The target is the glycine cleavage system H protein from Dikarya, or possibly one domain of it. Its site consists of strands with exposed valines and a tyrosine, a neighboring loop, and a helical stretch, with acidic side chains scattered throughout.

Target sequence: MLRTAIRPIARTATLAHRQTLIRAPFPALTRSVVTKRYTVEHEWVAFDDSTGLGTIGITDYAQKALGDVVYVEVSEQGTQVAKGEEMGAVESVKAASDIFAPVGGQIAEVNEALEDQPDLLNKSPEQDAMSTCAGWLAKIKLSNPGEFDELLNEDAYKAHCAGSEEAS

The starting design is a helical minibinder of 73 residues: GEDEFIEKVRNLFKEFKKVEKEFKKSGKKDSKLEEKLKRLLEDFKELVKLAKDEEARERLLKFFMRHFFKVLQ

Computed backbone of the complex, before any changes:
């Protein structure tokens, strides 16, 4: 009785007994869940709940509306941004669009390939860092993951875009 | 035609961004940096002339002023 009740609570002491069990790495069991959400400003966020990182970019809808991208600017790595704060710009000869942070946090990484190849936003706007030709903008370490839950899911974003097409 | 114009704009803005970064890092313009800036400015003026219409020219000028004006001071 007493030993059984203590085992679940005394994890380190119980783990010493469990160390007769095989200690194997679990890389296949650490697979994160990545969920994608959107803003009405045509940004996407792919949030990895295991790391707290959100990869952001512009949607395929946005790159089509912009045309050929000639310039991309994103706030530097380490910058703190609030949800809705301007964090960069995408420019074409046809149009310009400011980038608003879809979630608040610290910019952990910026896609430096866009400096040499801004047309990656046209070719692969919704591709993340898993591809050599990825057009993502930045990765943000979210300060408040609840802000991600406030964003549009795919169906709501599609409905938003359908309403906008009549104006185009 | 249009593809060549877009690529020239991309290359020019890339070079201006490099100059801006170098200026921010040093805080001062040396003669080499000023020469690069003068050459890029001439290239920009030629690109503005190549723009297909007045709206495209105005957009390029507004873009340049928005992003690169500080380097010109």
């Amino acid at each position: 009785m007493l030993r059984t009740a203590i085992r679940p609570i005394a994890r380190t002491a119980t783990l010493a007994h469990r160390q007769t069990l095989i200690r194997a790495p679990f890389p296949a069991l650490t697979r994160s869940v990545v969920t994608k959400r959107y803003t009405v400003e045509h940004e996407w966020v792919a949030f990895d709940d295991s790391t707290g990182l959100g990869t952001i970019g512009i949607t395929d809808y946005a790159q089509k509306a912009l045309g050929d991208v000639v310039y991309v600017e994103v706030s530097e790595q380490g910058t703190q941004v609030a949800k809705g704060e301007e964090m960069g710009a995408v420019e074409s000869v046809k149009a310009a669009s400011d980038i608003f942070a879809p979630v608040g946090g610290q910019i952990a990484e910026v896609n430096e390939a866009l400096e040499d190849q801004p047309d990656l936003l046209n070719k692969s706007p919704e591709q993340d860092a898993m591809s050599t030709c990825a057009g993502w903008l930045a990765k943000i370490k979210l300060s408040n993951p609840g802000e991600f839950d406030e964003l549009l899911n795919e169906d709501a974003y599609k409905a938003h875009c359908a309403g906008s097409e009549e104006a185009s | 035609g249009e593809d060549e114009f877009i690529e020239k704009v991309r290359n020019l803005f890339k070079e201006f961004k490099k100059v801006e970064k170098e200026f921010k890092k040093s805080g001062k313009k040396d003669s080499k940096l000023e020469e690069k800036l003068k050459r890029l400015l001439e290239d920009f003026k030629e690109l503005v002339k190549l723009a297909k219409d007045e709206e495209a020219r105005e957009r390029l000028l507004k873009f340049f002023m928005r992003h690169f004006f500080k380097v010109l001071q």

The binder meets this site with helices 1 and 3. All structures and effects on binding here come from computation, not measurement. Each round modifies the incumbent, meaning the best design so far, and is judged against it.

Round 1 makes the substitution F13M in helix 1, where the binder's Phe13 rests on the target's Val70 and Tyr71. Affinity is expected to stay about the same, so the incumbent stands. Methionine reaches only Tyr71, while the binder's Phe63 shifts onto Val70, which may compensate.

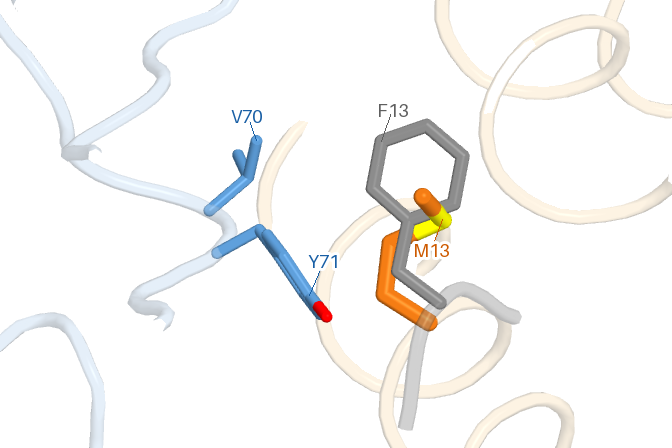
F13M beside target Val70 and Tyr71, with the old side chain gray, the new one orange and target residues blue. Here and below, any dashes link polar atoms that lie close in one sampled model; the description keeps to bonds found in a majority of the models.

Round 2 combines V9T, K17L and R66K. The binder's Val9 touches target Val70, Lys17 hydrogen-bonds to the backbone of target Val72, and Arg66 forms salt bridges with target Glu91 and Asp98. The set is expected to reduce affinity and is dropped. The variant cannot be placed reliably, but leucine's inability to make a side-chain hydrogen bond is one plausible cost.

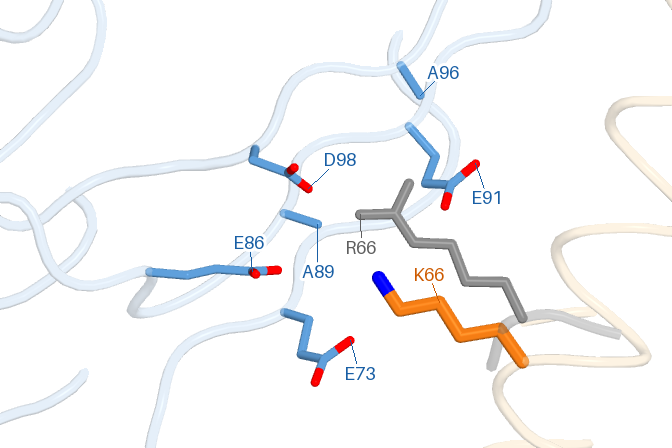
R66K with nearby target residues, including Glu91 and Asp98.

Round 3 tries K8R at a helix 1 position with no lasting target contact. Predicted affinity is essentially unchanged, and Lys8 stays. Arginine finds no partner either, as is reasonable for a like-charged swap outside the interface.

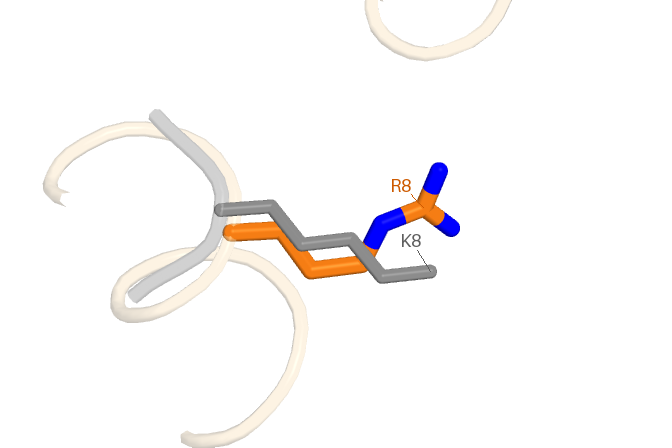
K8R, with no target residue near enough to draw.

Round 4 brings K14Q, K21Y and R66N. The original residues form salt bridges with the target: Lys14 with Asp116, Lys21 with Glu115, and Arg66 with Glu91 and Asp98. Reduced affinity is expected, so none is kept. No dependable complex emerges, though removing three positive charges opposite an acidic surface is a likely cause.

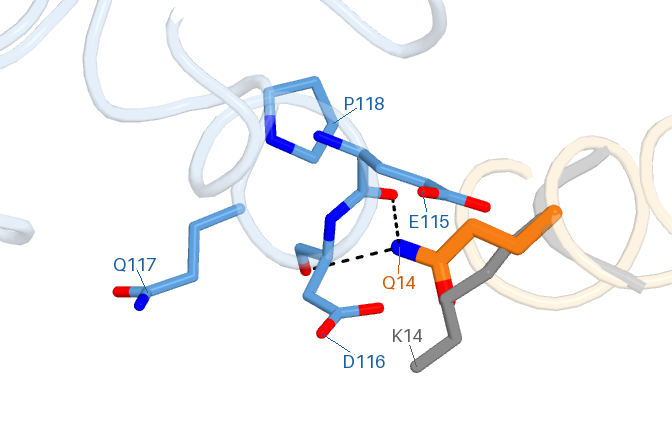
K14Q near target Glu115, Asp116 and Pro118.

Round 5 pairs R10K with F13E. The binder's Arg10 hydrogen-bonds to the target's Val69 backbone and lies against Val70, Pro118 and Asp119, while Phe13 covers target Val70 and Tyr71. The pair is expected to reduce affinity sharply and is discarded. Its binding geometry is uncertain. Lysine's shorter reach could be responsible, as could putting a carboxylate on a hydrophobic patch.

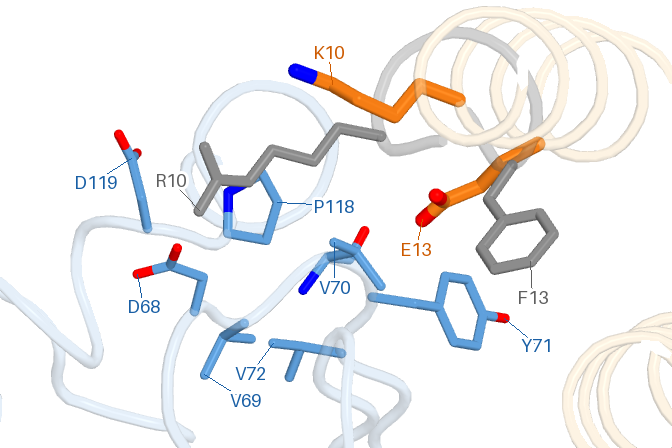
R10K and F13E around target Val69, Val70, Tyr71 and Asp119.

Round 6 makes K52Q, in a binder loop without steady target contact, and F63I, where the helix 3 phenylalanine touches target Tyr71 and Glu91. Together they are expected to enhance affinity, and both enter the incumbent. Ile63 retains the Glu91 contact, and the binder's His67 gains a hydrogen bond to Tyr71, although a few contacts elsewhere lapse. A smaller residue may let helix 3 settle better, but this round does not separate the two substitutions.

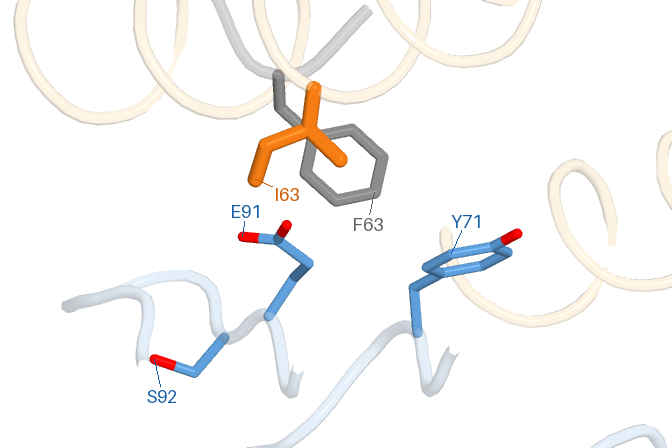
F63I next to target Tyr71, Glu91 and Ser92.

Round 7 tests R10E alone. In the incumbent, Arg10 adds a salt bridge with target Asp119 to its earlier contacts. A large reduction in affinity is expected, and arginine remains. The model gives no trustworthy placement, but glutamate would presumably repel Asp119 and could not donate the hydrogen bond to the target's Val69.

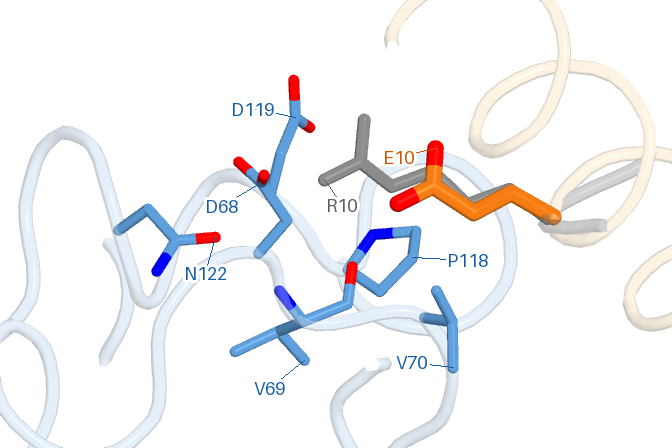
R10E laid onto the earlier design's pose, near target Asp68, Val69 and Asp119.

Round 8 introduces F64H in helix 3, where Phe64 has no consistent contact with the target. This is expected to enhance affinity and is carried forward. His64 lies against target Glu91 and hydrogen-bonds to it and to the Ser92 backbone, while the binder's Leu60 gains contact with target Val93. A polar ring seems to suit this polar strand better than a purely hydrophobic one.

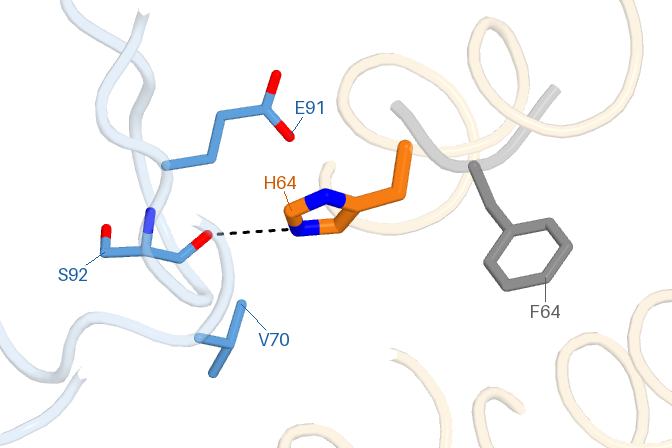
F64H with target Val70, Glu91 and Ser92.

Round 9 applies I63F, restoring the starting residue where Ile63 now touches target Glu91, Lys94 and Ala95. Affinity is expected to be greatly reduced, so isoleucine stays. There is no reliable structure to inspect, but the result agrees with round 6 and suggests that phenylalanine is too bulky here.

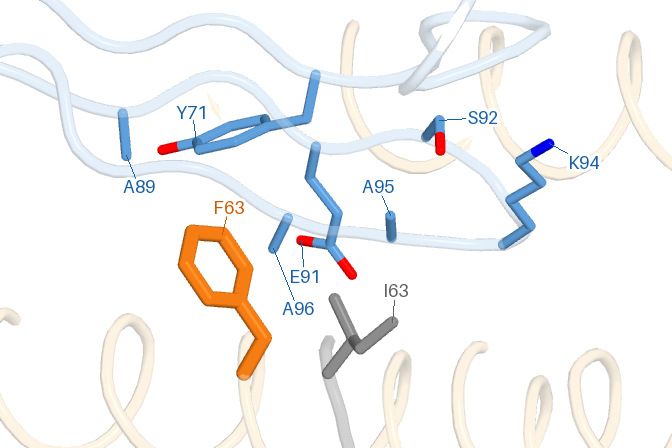
I63F among target residues including Tyr71, Glu91, Lys94 and Ala95.

Round 10 combines R10F, R59W and H67M. Arg10 by now also hydrogen-bonds to target Asn122, Arg59 leans on target Lys94, and His67 touches target Tyr71 and hydrogen-bonds to Glu91. The trio is expected to reduce affinity severely and is rejected. No clear binding arrangement results. Replacing polar groups with hydrophobic ones probably sacrifices important bonds, though no single substitution can be blamed.

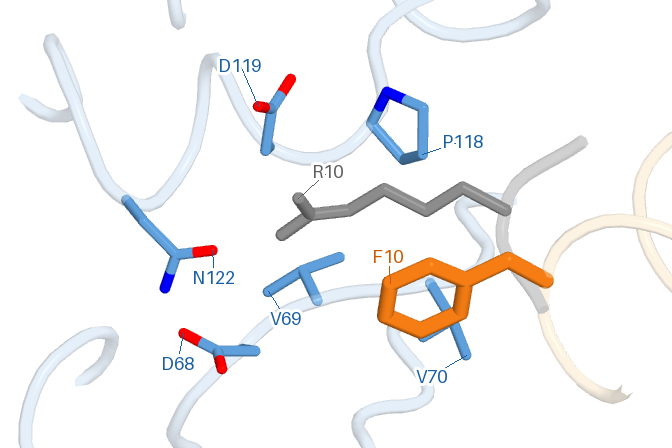
R10F near target Val69, Asp119 and Asn122.

Round 11 returns to F13M, with Phe13 now touching only target Tyr71. This time the substitution is expected to reduce affinity strongly, and Phe13 is retained. Methionine still meets Tyr71, but helix 3 loses contacts with target Val93 and Ala95, along with His64's hydrogen bond to target Glu91. Perhaps the ring matters more once the binder's Phe63 is no longer there to compensate.

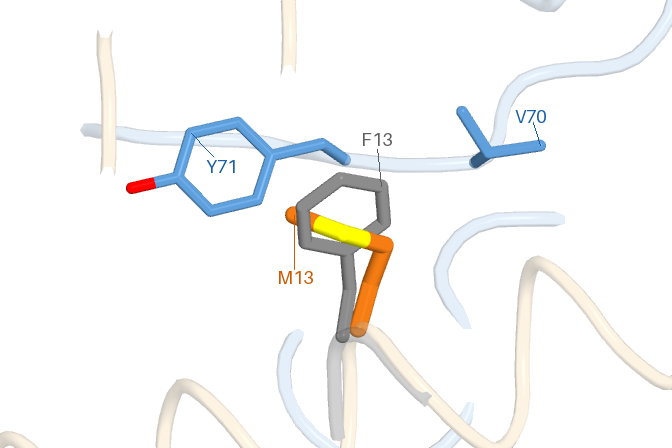
F13M against target Val70 and Tyr71.

Round 12 makes K14I, K17A and L60I. Lys14 pairs with target Asp116, Lys17 contacts target Tyr71 and the Val72 backbone, and Leu60 sits against target Val93. Much reduced affinity is expected, leaving the incumbent in place. The complex is too uncertain to read, but neither new helix 1 side chain can make its predecessor's polar interaction, which may contribute.

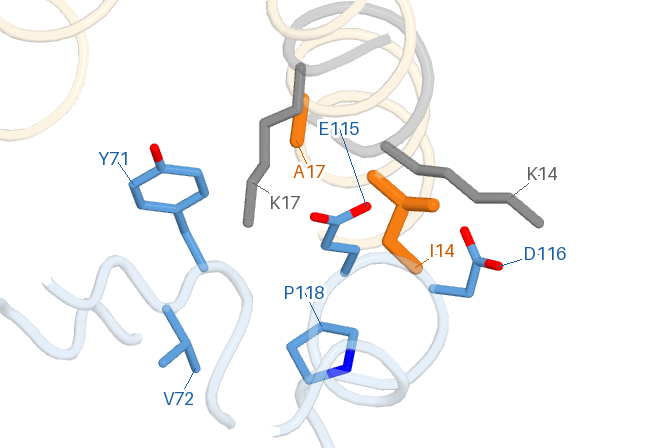
K14I and K17A near target Tyr71, Val72 and Asp116.

Round 13 tries R10K, R59V and I63S. Arg10 holds its network around target Val69 and Asp119, Arg59 touches target Lys94, and Ile63 meets target Glu91, Lys94 and Ala95. The combination is expected to reduce affinity markedly and is set aside. Lys10 keeps the Asp119 salt bridge but loses the hydrogen bonds to target Val69 and Asn122. Ser63 only grazes the target, while Val59 contacts its loop from Val93 to Ala95. Charge alone may be insufficient at position 10, or serine may be too small at 63.

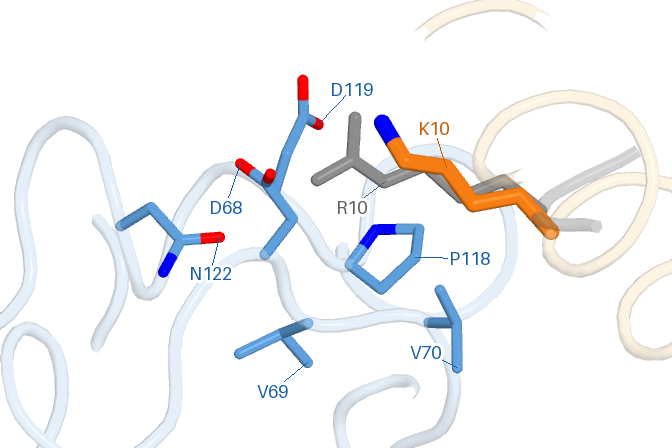
R10K with target Val69, Val70, Pro118, Asp119 and Asn122.

Round 14 brings V9L, K17Q and R59N. Val9 touches target Val70, Lys17 engages target Tyr71 and the Val72 backbone, and Arg59 rests on target Lys94. These are expected to enhance affinity greatly, and all three join the incumbent. Leu9 and Gln17 preserve the old contacts. Asn59 hydrogen-bonds to the target backbone at Ser92 and Val93 and touches Lys94 and Ala95, although the binder's His64 lets go of target Glu91. The new backbone bonds are an attractive explanation, but the credit belongs to the set.

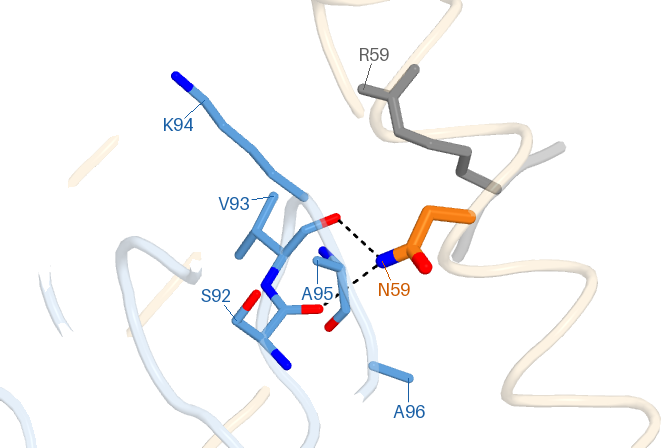
R59N alongside target Ser92, Val93, Lys94 and Ala95.

Round 15 combines I6T, E22L and K49R. Ile6 touches target Asp68, whereas Glu22 in helix 1 and Lys49 in helix 2 have no steady target partners. A steep reduction in affinity is expected, and the set is dropped. Thr6 touches target Asp68 and Val93, and the other two remain unengaged, so the contacts do not explain the loss.

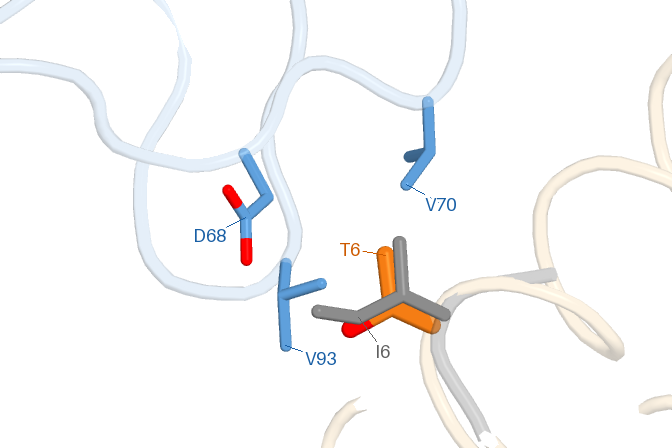
I6T near target Asp68, Val70 and Val93.

Round 16 tests H67Y, where the binder's His67 lies against target Tyr71 and Glu91 and hydrogen-bonds to the latter. The change is expected to reduce affinity substantially, so histidine stays. Tyrosine keeps the Tyr71 contact but bonds to target Glu73 instead, and the binder's Arg66 regains its salt bridge to target Asp98. These gains apparently cannot make up for leaving Glu91.

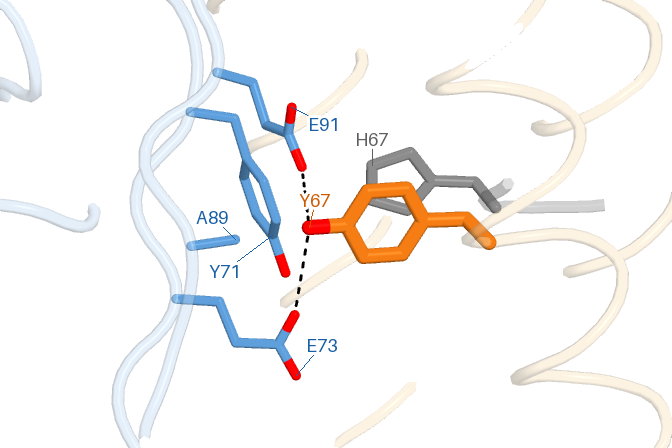
H67Y among target Tyr71, Glu73, Ala89 and Glu91.

The best design overall comes from round 14 and carries V9L, K17Q, K52Q, R59N, F63I and F64H. Its interface is modelled with confidence, and its affinity is expected to be greatly enhanced over the start.

Final sequence: GEDEFIEKLRNLFKEFQKVEKEFKKSGKKDSKLEEKLKRLLEDFKELVKLAQDEEARENLLKIHMRHFFKVLQ

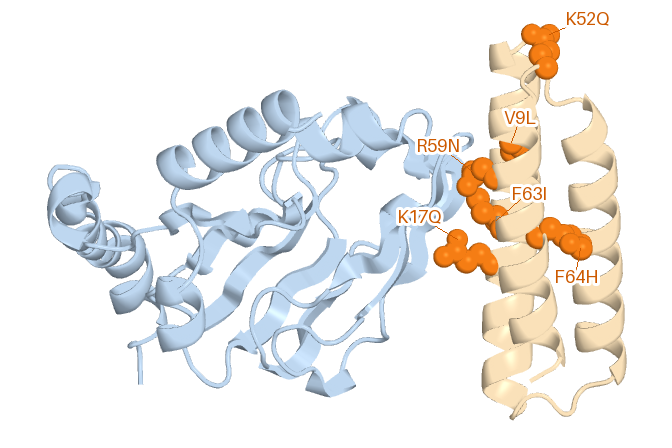
The final complex, with the target pale blue, the binder pale orange and side chains that differ from the start as orange spheres.

On binder helix 1, the predictions favor arginine at 10, reaching the target's Val69 backbone and Asp119, and hydrophobic cover for target Val70 and Tyr71 from Leu9 and Phe13. The preferred design also has a hydrogen-bond donor at 17 for the target's Val72 backbone, and lysines at 14 and 21 facing target Asp116 and Glu115. Evidence for positions 9, 14, 17 and 21 comes only from grouped substitutions.

On helix 3, they favor isoleucine at 63 and histidine at 67, which join Arg66 around target Glu91. Asparagine at 59, also tested only in a group, supplies bonds to the target backbone, with Leu60 nearby on target Val93. Histidine is favored over phenylalanine at 64, though it is not among the final model's steady contacts. The predictions argue against an acid at 10, methionine at 13 in the improved background, phenylalanine at 63, tyrosine at 67, and stripping several positive charges from the face that meets this acidic site.